Designing a minibinder against GrpE

The surface covered by the binder combines a group of strands, their adjoining loops and part of a helix, with hydrophobic side chains bordered by charged ones. It belongs to GrpE from Candidatus Paracaedibacteraceae, and the binder is a helical protein of 76 residues. All structures and effects on binding described here are computed, not measured.

Target sequence: MSEKEQDEILETEETTESVEPDLQAELDKMKDQWLRAVAELDNTRRRAQKDREDALKYAVSNFSRDILSVYDSLSKASEMAATVTGISDEMKGFLDGVNLTLSELNNVFGRYGIQIINPENQAFDPNFHQAMFEVPTSDVEPGQVVQVMQVGFTLHDRLLRPALVGVSKKS

Starting binder: LPIISAIISGTPPTPAERRRLRRRARRLETAIFRLLRRIIRRRRRGEGDSEETEELQEELAELRFEFIEVVTELMR

In silico complex, binder last:
């Protein structure tokens, strides 16, 4: 068998392949579609993983907002306890228990990524603070927080509630 | 906090009660302004640790708590 007969056989197979140019173009098109589908699946998987991680990170958001009123009440009790004088040992023990409870609640908040916003004597920041009123004064720079009316909180990088503040302004 | 508990467990404020709460909030705001200006001025004069300044701060704390109660009820 000469090289010419092998070349014809190879050409016949290539001619068979050439006779089917629509099949090769169709195979290339299907390969492109498959590669795009694989890329879309991978993008979907990455997004789904990110969404799950975010859902776990922020799962406590609604509960955390609801518990803040308990914090406010406990914080009020603790602040009032600091002004009491001439009390019995039993009452002192009770007030110490209130302060310990507030300390424990702060520790729990820290473990869950809940952080306090208490911007006393800081510049007003509308991303984290809400001005309830403006105080005309020349004794501090304008736009400073002169009174925190209610503390704010974040959960990780999200605002649970702003700090409610009084802000200085030019008299 | 019995007054706040009774209001919260009962019904939202009526329109007449809302008007009274708004007036009370404005009076509290005015009183808070006066105290804050006095406290700020005393701190700048180096009198921030005086007994008189502590008395002003205690009065401010009472007004602050009442103001937050009134505003909270208005938001119901």
């Amino acid at each position: 068998m000469s090289e010419k007969e092998q070349d014809e056989i190879l050409e016949t197979e290539e001619t068979t392949e050439s006779v089917e140019p629509d099949l090769q173009a169709e195979l290339d098109k299907m390969k492109d579609q498959w590669l795009r589908a694989v890329a879309e699946l991978d993008n979907t998987r990455r997004r789904a993983q990110k969404d799950r991680e975010d859902a776990l990170k922020y799962a406590v958001s609604n509960f955390s907002r609801d518990i803040l009123s308990v914090y406010d009440s406990l914080s009020k009790a603790s602040e009032m306890a600091a002004t009491v004088t001439g009390i019995s040992d039993e009452m002192k023990g009770f007030l110490d228990g209130v302060n310990l409870t507030l300390s424990e609640l702060n520790n729990v908040f820290g473990r869950y990524g809940i952080q306090i916003i208490n911007p006393e004597n800081q510049a007003f920041d509308p991303n984290f603070h809400q001005a309830m009123f403006e105080v005309p004064t020349s004794d501090v720079e304008p736009g400073q927080v002169v009174q925190v009316m209610q503390v704010g909180f974040t959960l990780h990088d999200r605002l649970l509630r702003p700090a409610l503040v009084g802000v200085s302004k030019k008299s | 906090l019995p007054i706040i508990s009774a209001i919260i467990s009962g019904t939202p404020p009526t329109p007449a009660e809302r008007r009274r709460l708004r007036r009370r909030a404005r009076r509290l705001e005015t009183a808070i302004f006066r105290l804050l200006r006095r406290i700020i001025r005393r701190r700048r004069r180096g009198e921030g640790d005086s007994e008189e300044t502590e008395e002003l701060q205690e009065e401010l704390a009472e007004l602050r708590f009442e103001f937050i109660e009134v505003v909270t009820e208005l938001m119901r």

Below, residues numbered 76 or higher belong to the target, while all others, and every substitution, belong to the binder. Initially, binder helix 2 lies along Phe133 to Pro136, Asp139, Val146 and Gln147, while helix 3 meets Met132, Phe133, Met149, Lys76 and Glu79. Each mutant is made from the running best and compared with it.

1. Do L36F, A61H and F65H together raise, lower or preserve predicted binding? They lower it sharply, and the starting design stays. Leu36 in helix 2 rests against the target's Phe133 and Gln147; in helix 3, Ala61 grazes Glu79 and Phe65 lies against Lys76 and Glu79. The mutant has no reliable modelled placement, so no substitution can be singled out.

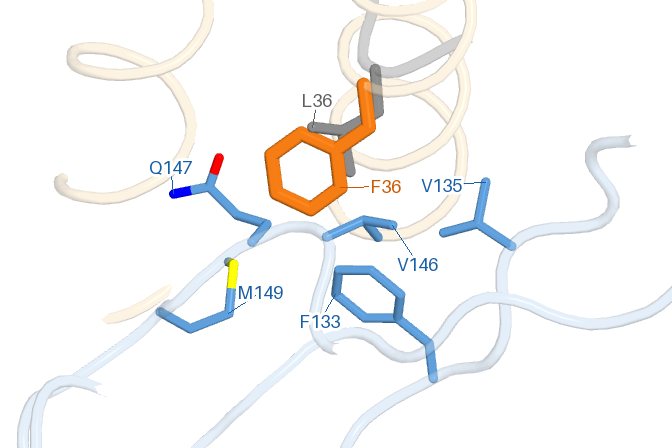
L36F overlaid on the earlier design's pose near Phe133, Val135 and Gln147, with the old side chain gray, the new one orange and target residues blue. Only one of the repeated predictions is pictured each time, with dashes for its possible hydrogen bonds; some don't hold up in repeat predictions, and the text doesn't count them.

2. What is the expected effect of I8S, L36V and F65A? Very unfavourable: binding suffers, and the mutant is dropped. Ile8 in helix 1 has no lasting target contact, but the other substitutions shorten interface side chains. Lost packing is a possible cause, though again the binder cannot be placed with confidence.

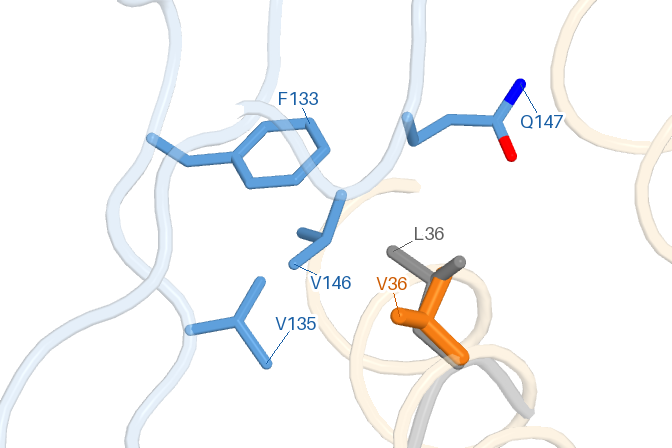
L36V overlaid on the earlier design's pose near the target's Phe133, Val135, Val146 and Gln147.

3. Is the I40L mutant predicted to bind more strongly? Yes, and it becomes the running best. This helix 2 position keeps the target's Val146 and exchanges Asp139 for Thr137. Leucine branches farther from the backbone, which may fit better here and favour the helix. The gain comes even though Glu29 and Ile32 lose Phe133, and Phe33 loses Glu134.

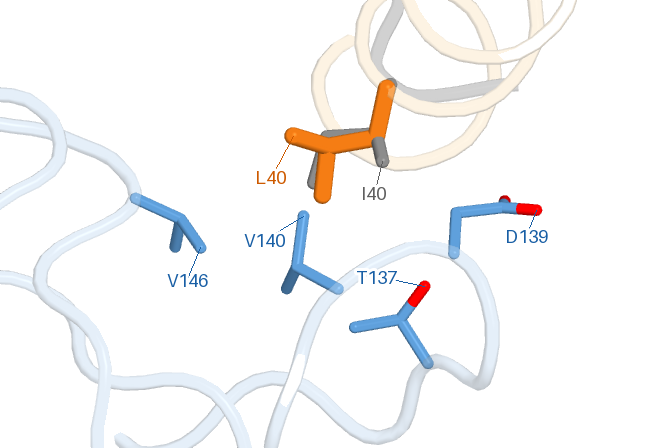
I40L beside the target's Thr137, Asp139, Val140 and Val146.

4. Does F67Y raise, lower or preserve computed binding? It raises it and is carried forward. In helix 3, tyrosine keeps the aromatic ring against the target's Met132 and Met149, whose flexible side chains suit such packing. Ile32 regains Phe133, and Ile68 shifts from Met132 to Gln150. The hydroxyl shows no hydrogen bond to the target, so the benefit may come from this resettling.

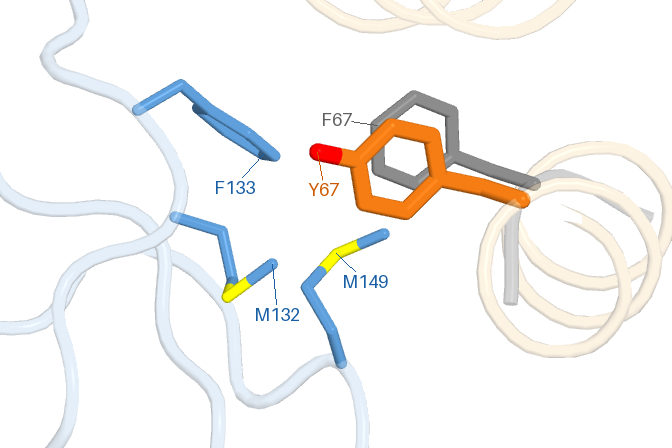
F67Y beside the target's Met132, Phe133 and Met149.

5. How do R18K, F33I and E58R affect predicted binding? Very favourably, and all three join the running best. In helix 2, Phe33 touched the target's Val135, whereas Ile33 reaches Phe133 as well, and Leu36 also gains Val135. Position 18 has no steady target contact either way, and Arg58 in helix 3 gives up the glutamate's contact with Thr83. Closer hydrophobic packing is a plausible explanation, but no substitution is tested alone.

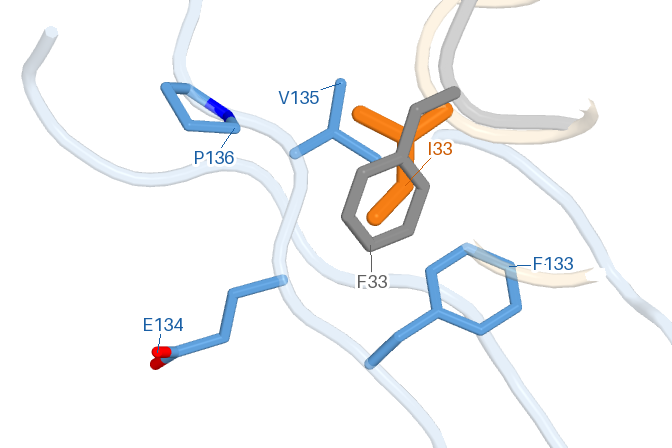
F33I beside the target's Phe133, Glu134, Val135 and Pro136.

6. Is the F65D mutant expected to bind more strongly? No, it appears comparable and is not kept. Aspartate still touches the target's Lys76 but brings a negative charge near Glu79, and Arg64 loses its hydrogen bond to the Met149 backbone. The ring seems dispensable, and attraction to the lysine may offset the repulsion.

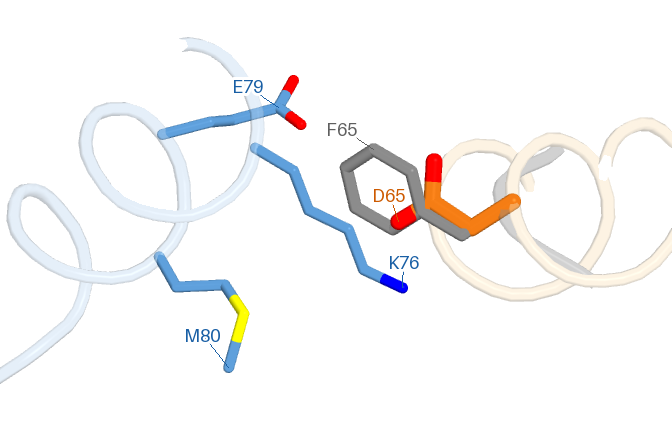
F65D beside the target's Lys76, Glu79 and Met80.

7. Does L60I raise, lower or preserve modelled binding? It preserves it, and Leu60 stays. Either side chain only brushes the target's Gln147 from helix 3, so moving the branch probably changes little at the interface.

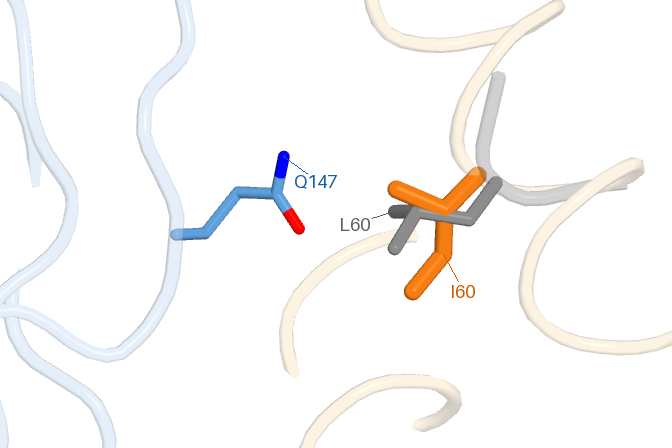
L60I beside the target's Gln147.

8. What is the predicted effect of I32Y, L36F and R37Y, all in helix 2? Strongly unfavourable, so none is kept. Tyr32 retains the target's Phe133, reaches Met149 and hydrogen-bonds to Gln147. Tyr37 keeps the arginine's hydrogen bond to the Pro136 backbone and adds packing on Val135 and Pro136. However, Phe36 loses Phe133 and Gln147, Ile33 loses Val135, and Leu40 leaves Thr137 and Val146. The rings may prop the helix away from the strands.

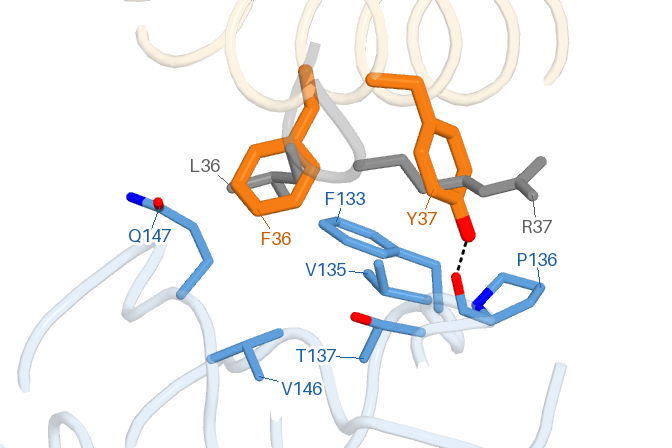
L36F and R37Y near the target's Phe133, Val135, Pro136, Val146 and Gln147.

9. Is L36F alone predicted to bind more strongly? No, it appears far weaker, and Leu36 stays. The ring keeps the target's Val135 and Gln147 but trades Phe133 for Val146. Leu40 loses Thr137 and Val146, and Arg44 loses its hydrogen bond to the Ser138 backbone. Phenylalanine seems too bulky here, displacing its neighbours, which could also explain much of the loss in mutants 1 and 8.

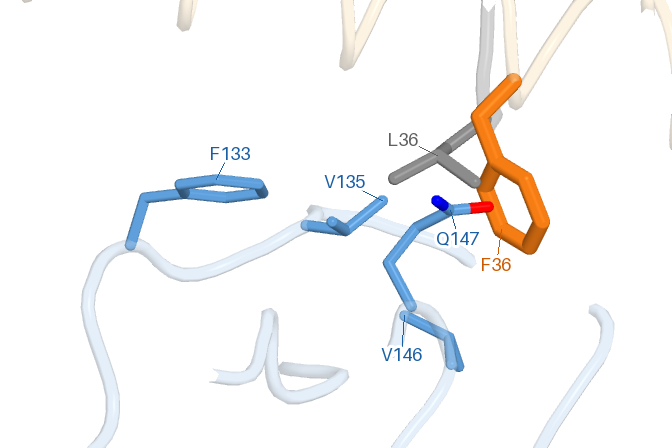
L36F beside the target's Phe133, Val135, Val146 and Gln147.

10. Does E69Y raise, lower or preserve expected binding? It preserves it and is not adopted. Glu69 in helix 3 forms a salt bridge with the target's Lys76, while tyrosine finds no steady partner. The bridge apparently contributes little, as is common for pairs exposed to water.

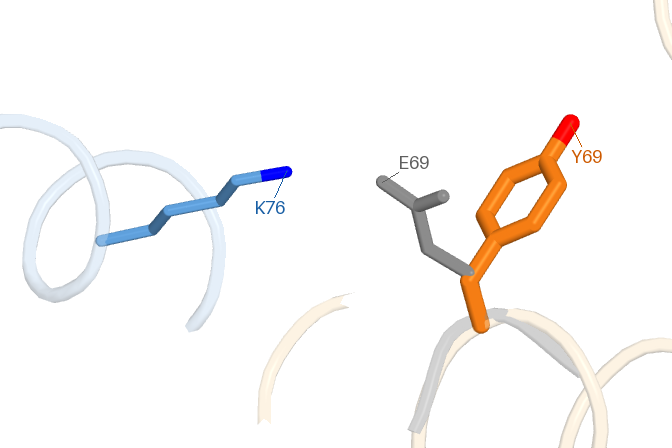
E69Y near the target's Lys76.

11. What is the computed effect of I68T? Neutral, so Ile68 remains. Isoleucine lies against the target's Met149 and Gln150. Threonine keeps Gln150 and replaces the Met149 packing with a hydrogen bond to its backbone, perhaps an even trade.

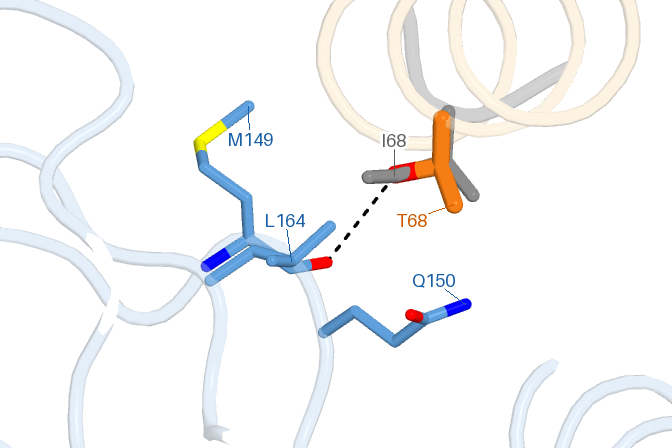
I68T beside the target's Met149, Gln150 and Leu164.

12. Is the E69D mutant predicted to bind more strongly? No, it appears comparable, and Glu69 stays. The shorter acid still forms the salt bridge with the target's Lys76. Together with the tyrosine result, this suggests a tolerant position.

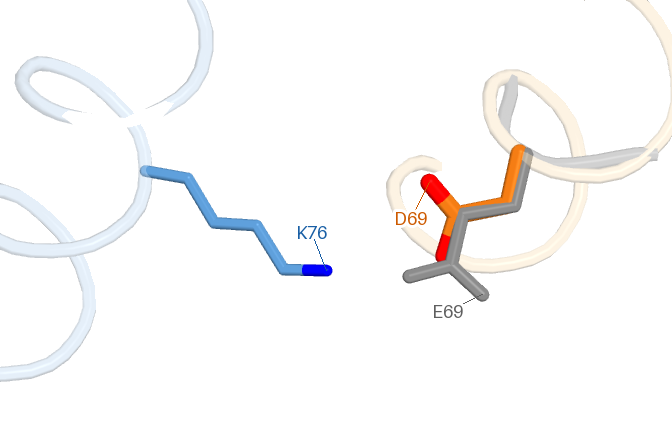
E69D beside the target's Lys76.

13. Does F65Q raise, lower or preserve predicted binding? It preserves it, leaving the running best unchanged. Glutamine keeps contact with the target's Lys76 and hydrogen-bonds to Glu79, which the ring simply lay against. A polar group suits these charged neighbours but, like aspartate, offers no clear advantage.

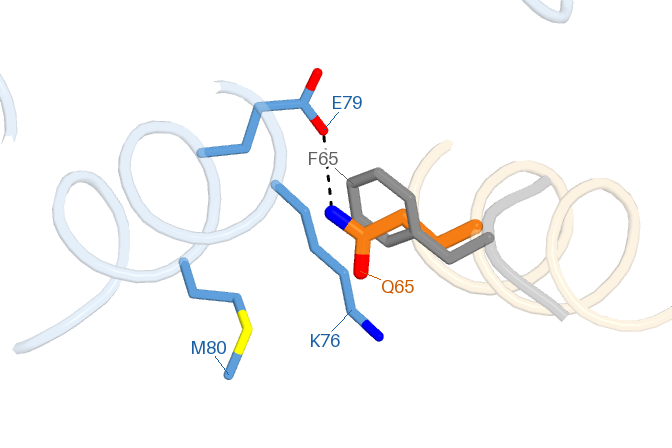
F65Q beside the target's Lys76, Glu79 and Met80.

14. How do R37L, L40Y and L60Q affect modelled binding? Unfavourably, and the mutant is set aside. Leu37 touches the target's Val135 but cannot make the arginine's hydrogen bond to the Pro136 backbone. Tyr40 leaves Thr137 and Val146 and only skims Asp139 and Val140, while Gln60 gains a hydrogen bond to Gln147. Leu36 shifts from Phe133 and Gln147 to Val146, and Ile32 loses Phe133. Helix 2 seems to sit less well, though the blame cannot be divided.

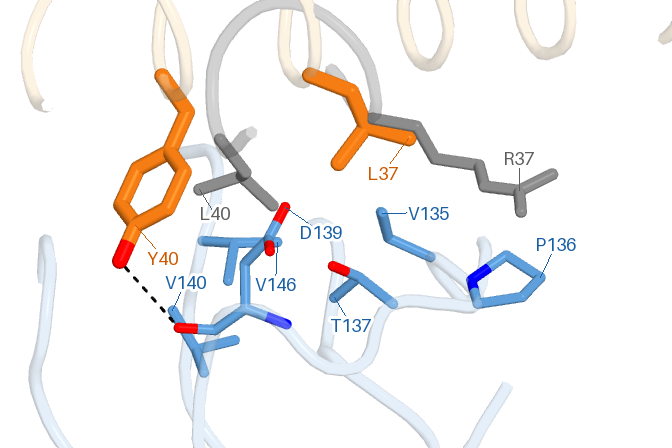
L40Y and R37L near the target's Val135, Pro136, Thr137, Asp139 and Val146.

15. Is the mutant with I4L, R64K and I68V expected to bind more strongly? No, it appears comparable and is not kept. Position 4 in helix 1 has no lasting target contact. Lys64 retains the salt bridge with the target's Glu79 and the packing on Met149, but loses the backbone hydrogen bond. Val68 keeps Met149 and loses Gln150, while Phe65 gains Met80. These conservative changes may be individually minor or may cancel out.

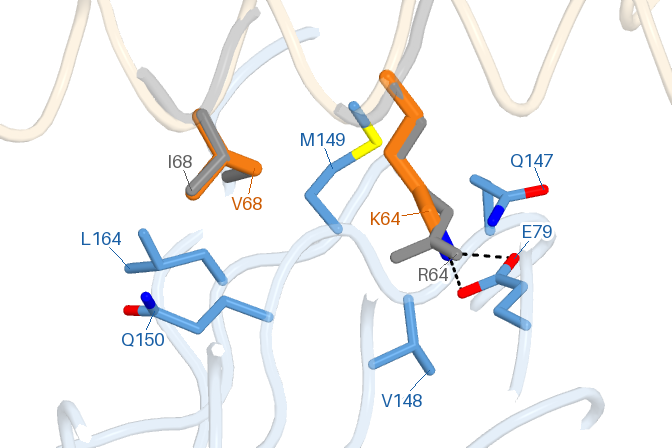
R64K and I68V near the target's Glu79, Met149 and Gln150.

The overall best is mutant 5, carrying R18K, F33I, I40L, E58R and F67Y. It has a confidently modelled interface and is predicted to bind far better than the starting design.

Final binder: LPIISAIISGTPPTPAEKRRLRRRARRLETAIIRLLRRILRRRRRGEGDSEETEELQRELAELRFEYIEVVTELMR

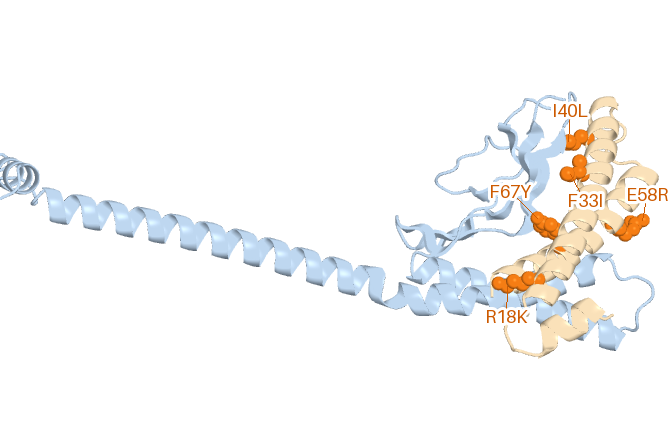
The final complex, with the target pale blue, the binder pale orange and side chains that differ from the start as orange spheres.

What does this target want from a binder? The predictions favour medium-sized aliphatic side chains along helix 2: Ile32, Ile33 and Leu36 around the target's Phe133 and Val135, and Leu40 against Thr137 and Val146. Beside them, Arg37 and Arg44 hydrogen-bond to the target backbone and Arg44 pairs with Asp139, though neither is tested alone. On helix 3, the predictions favour tyrosine at 67 against Met132, Phe133 and Met149, and accept either arginine or lysine at 64 facing Glu79. Positions 60, 65, 68 and 69 tolerate some change without a predicted gain. The clearest thing to avoid is phenylalanine at 36. Combinations with tyrosines at 32 and 37, or at 40, also fare poorly, suggesting that added contacts are worth little if they unseat helix 2.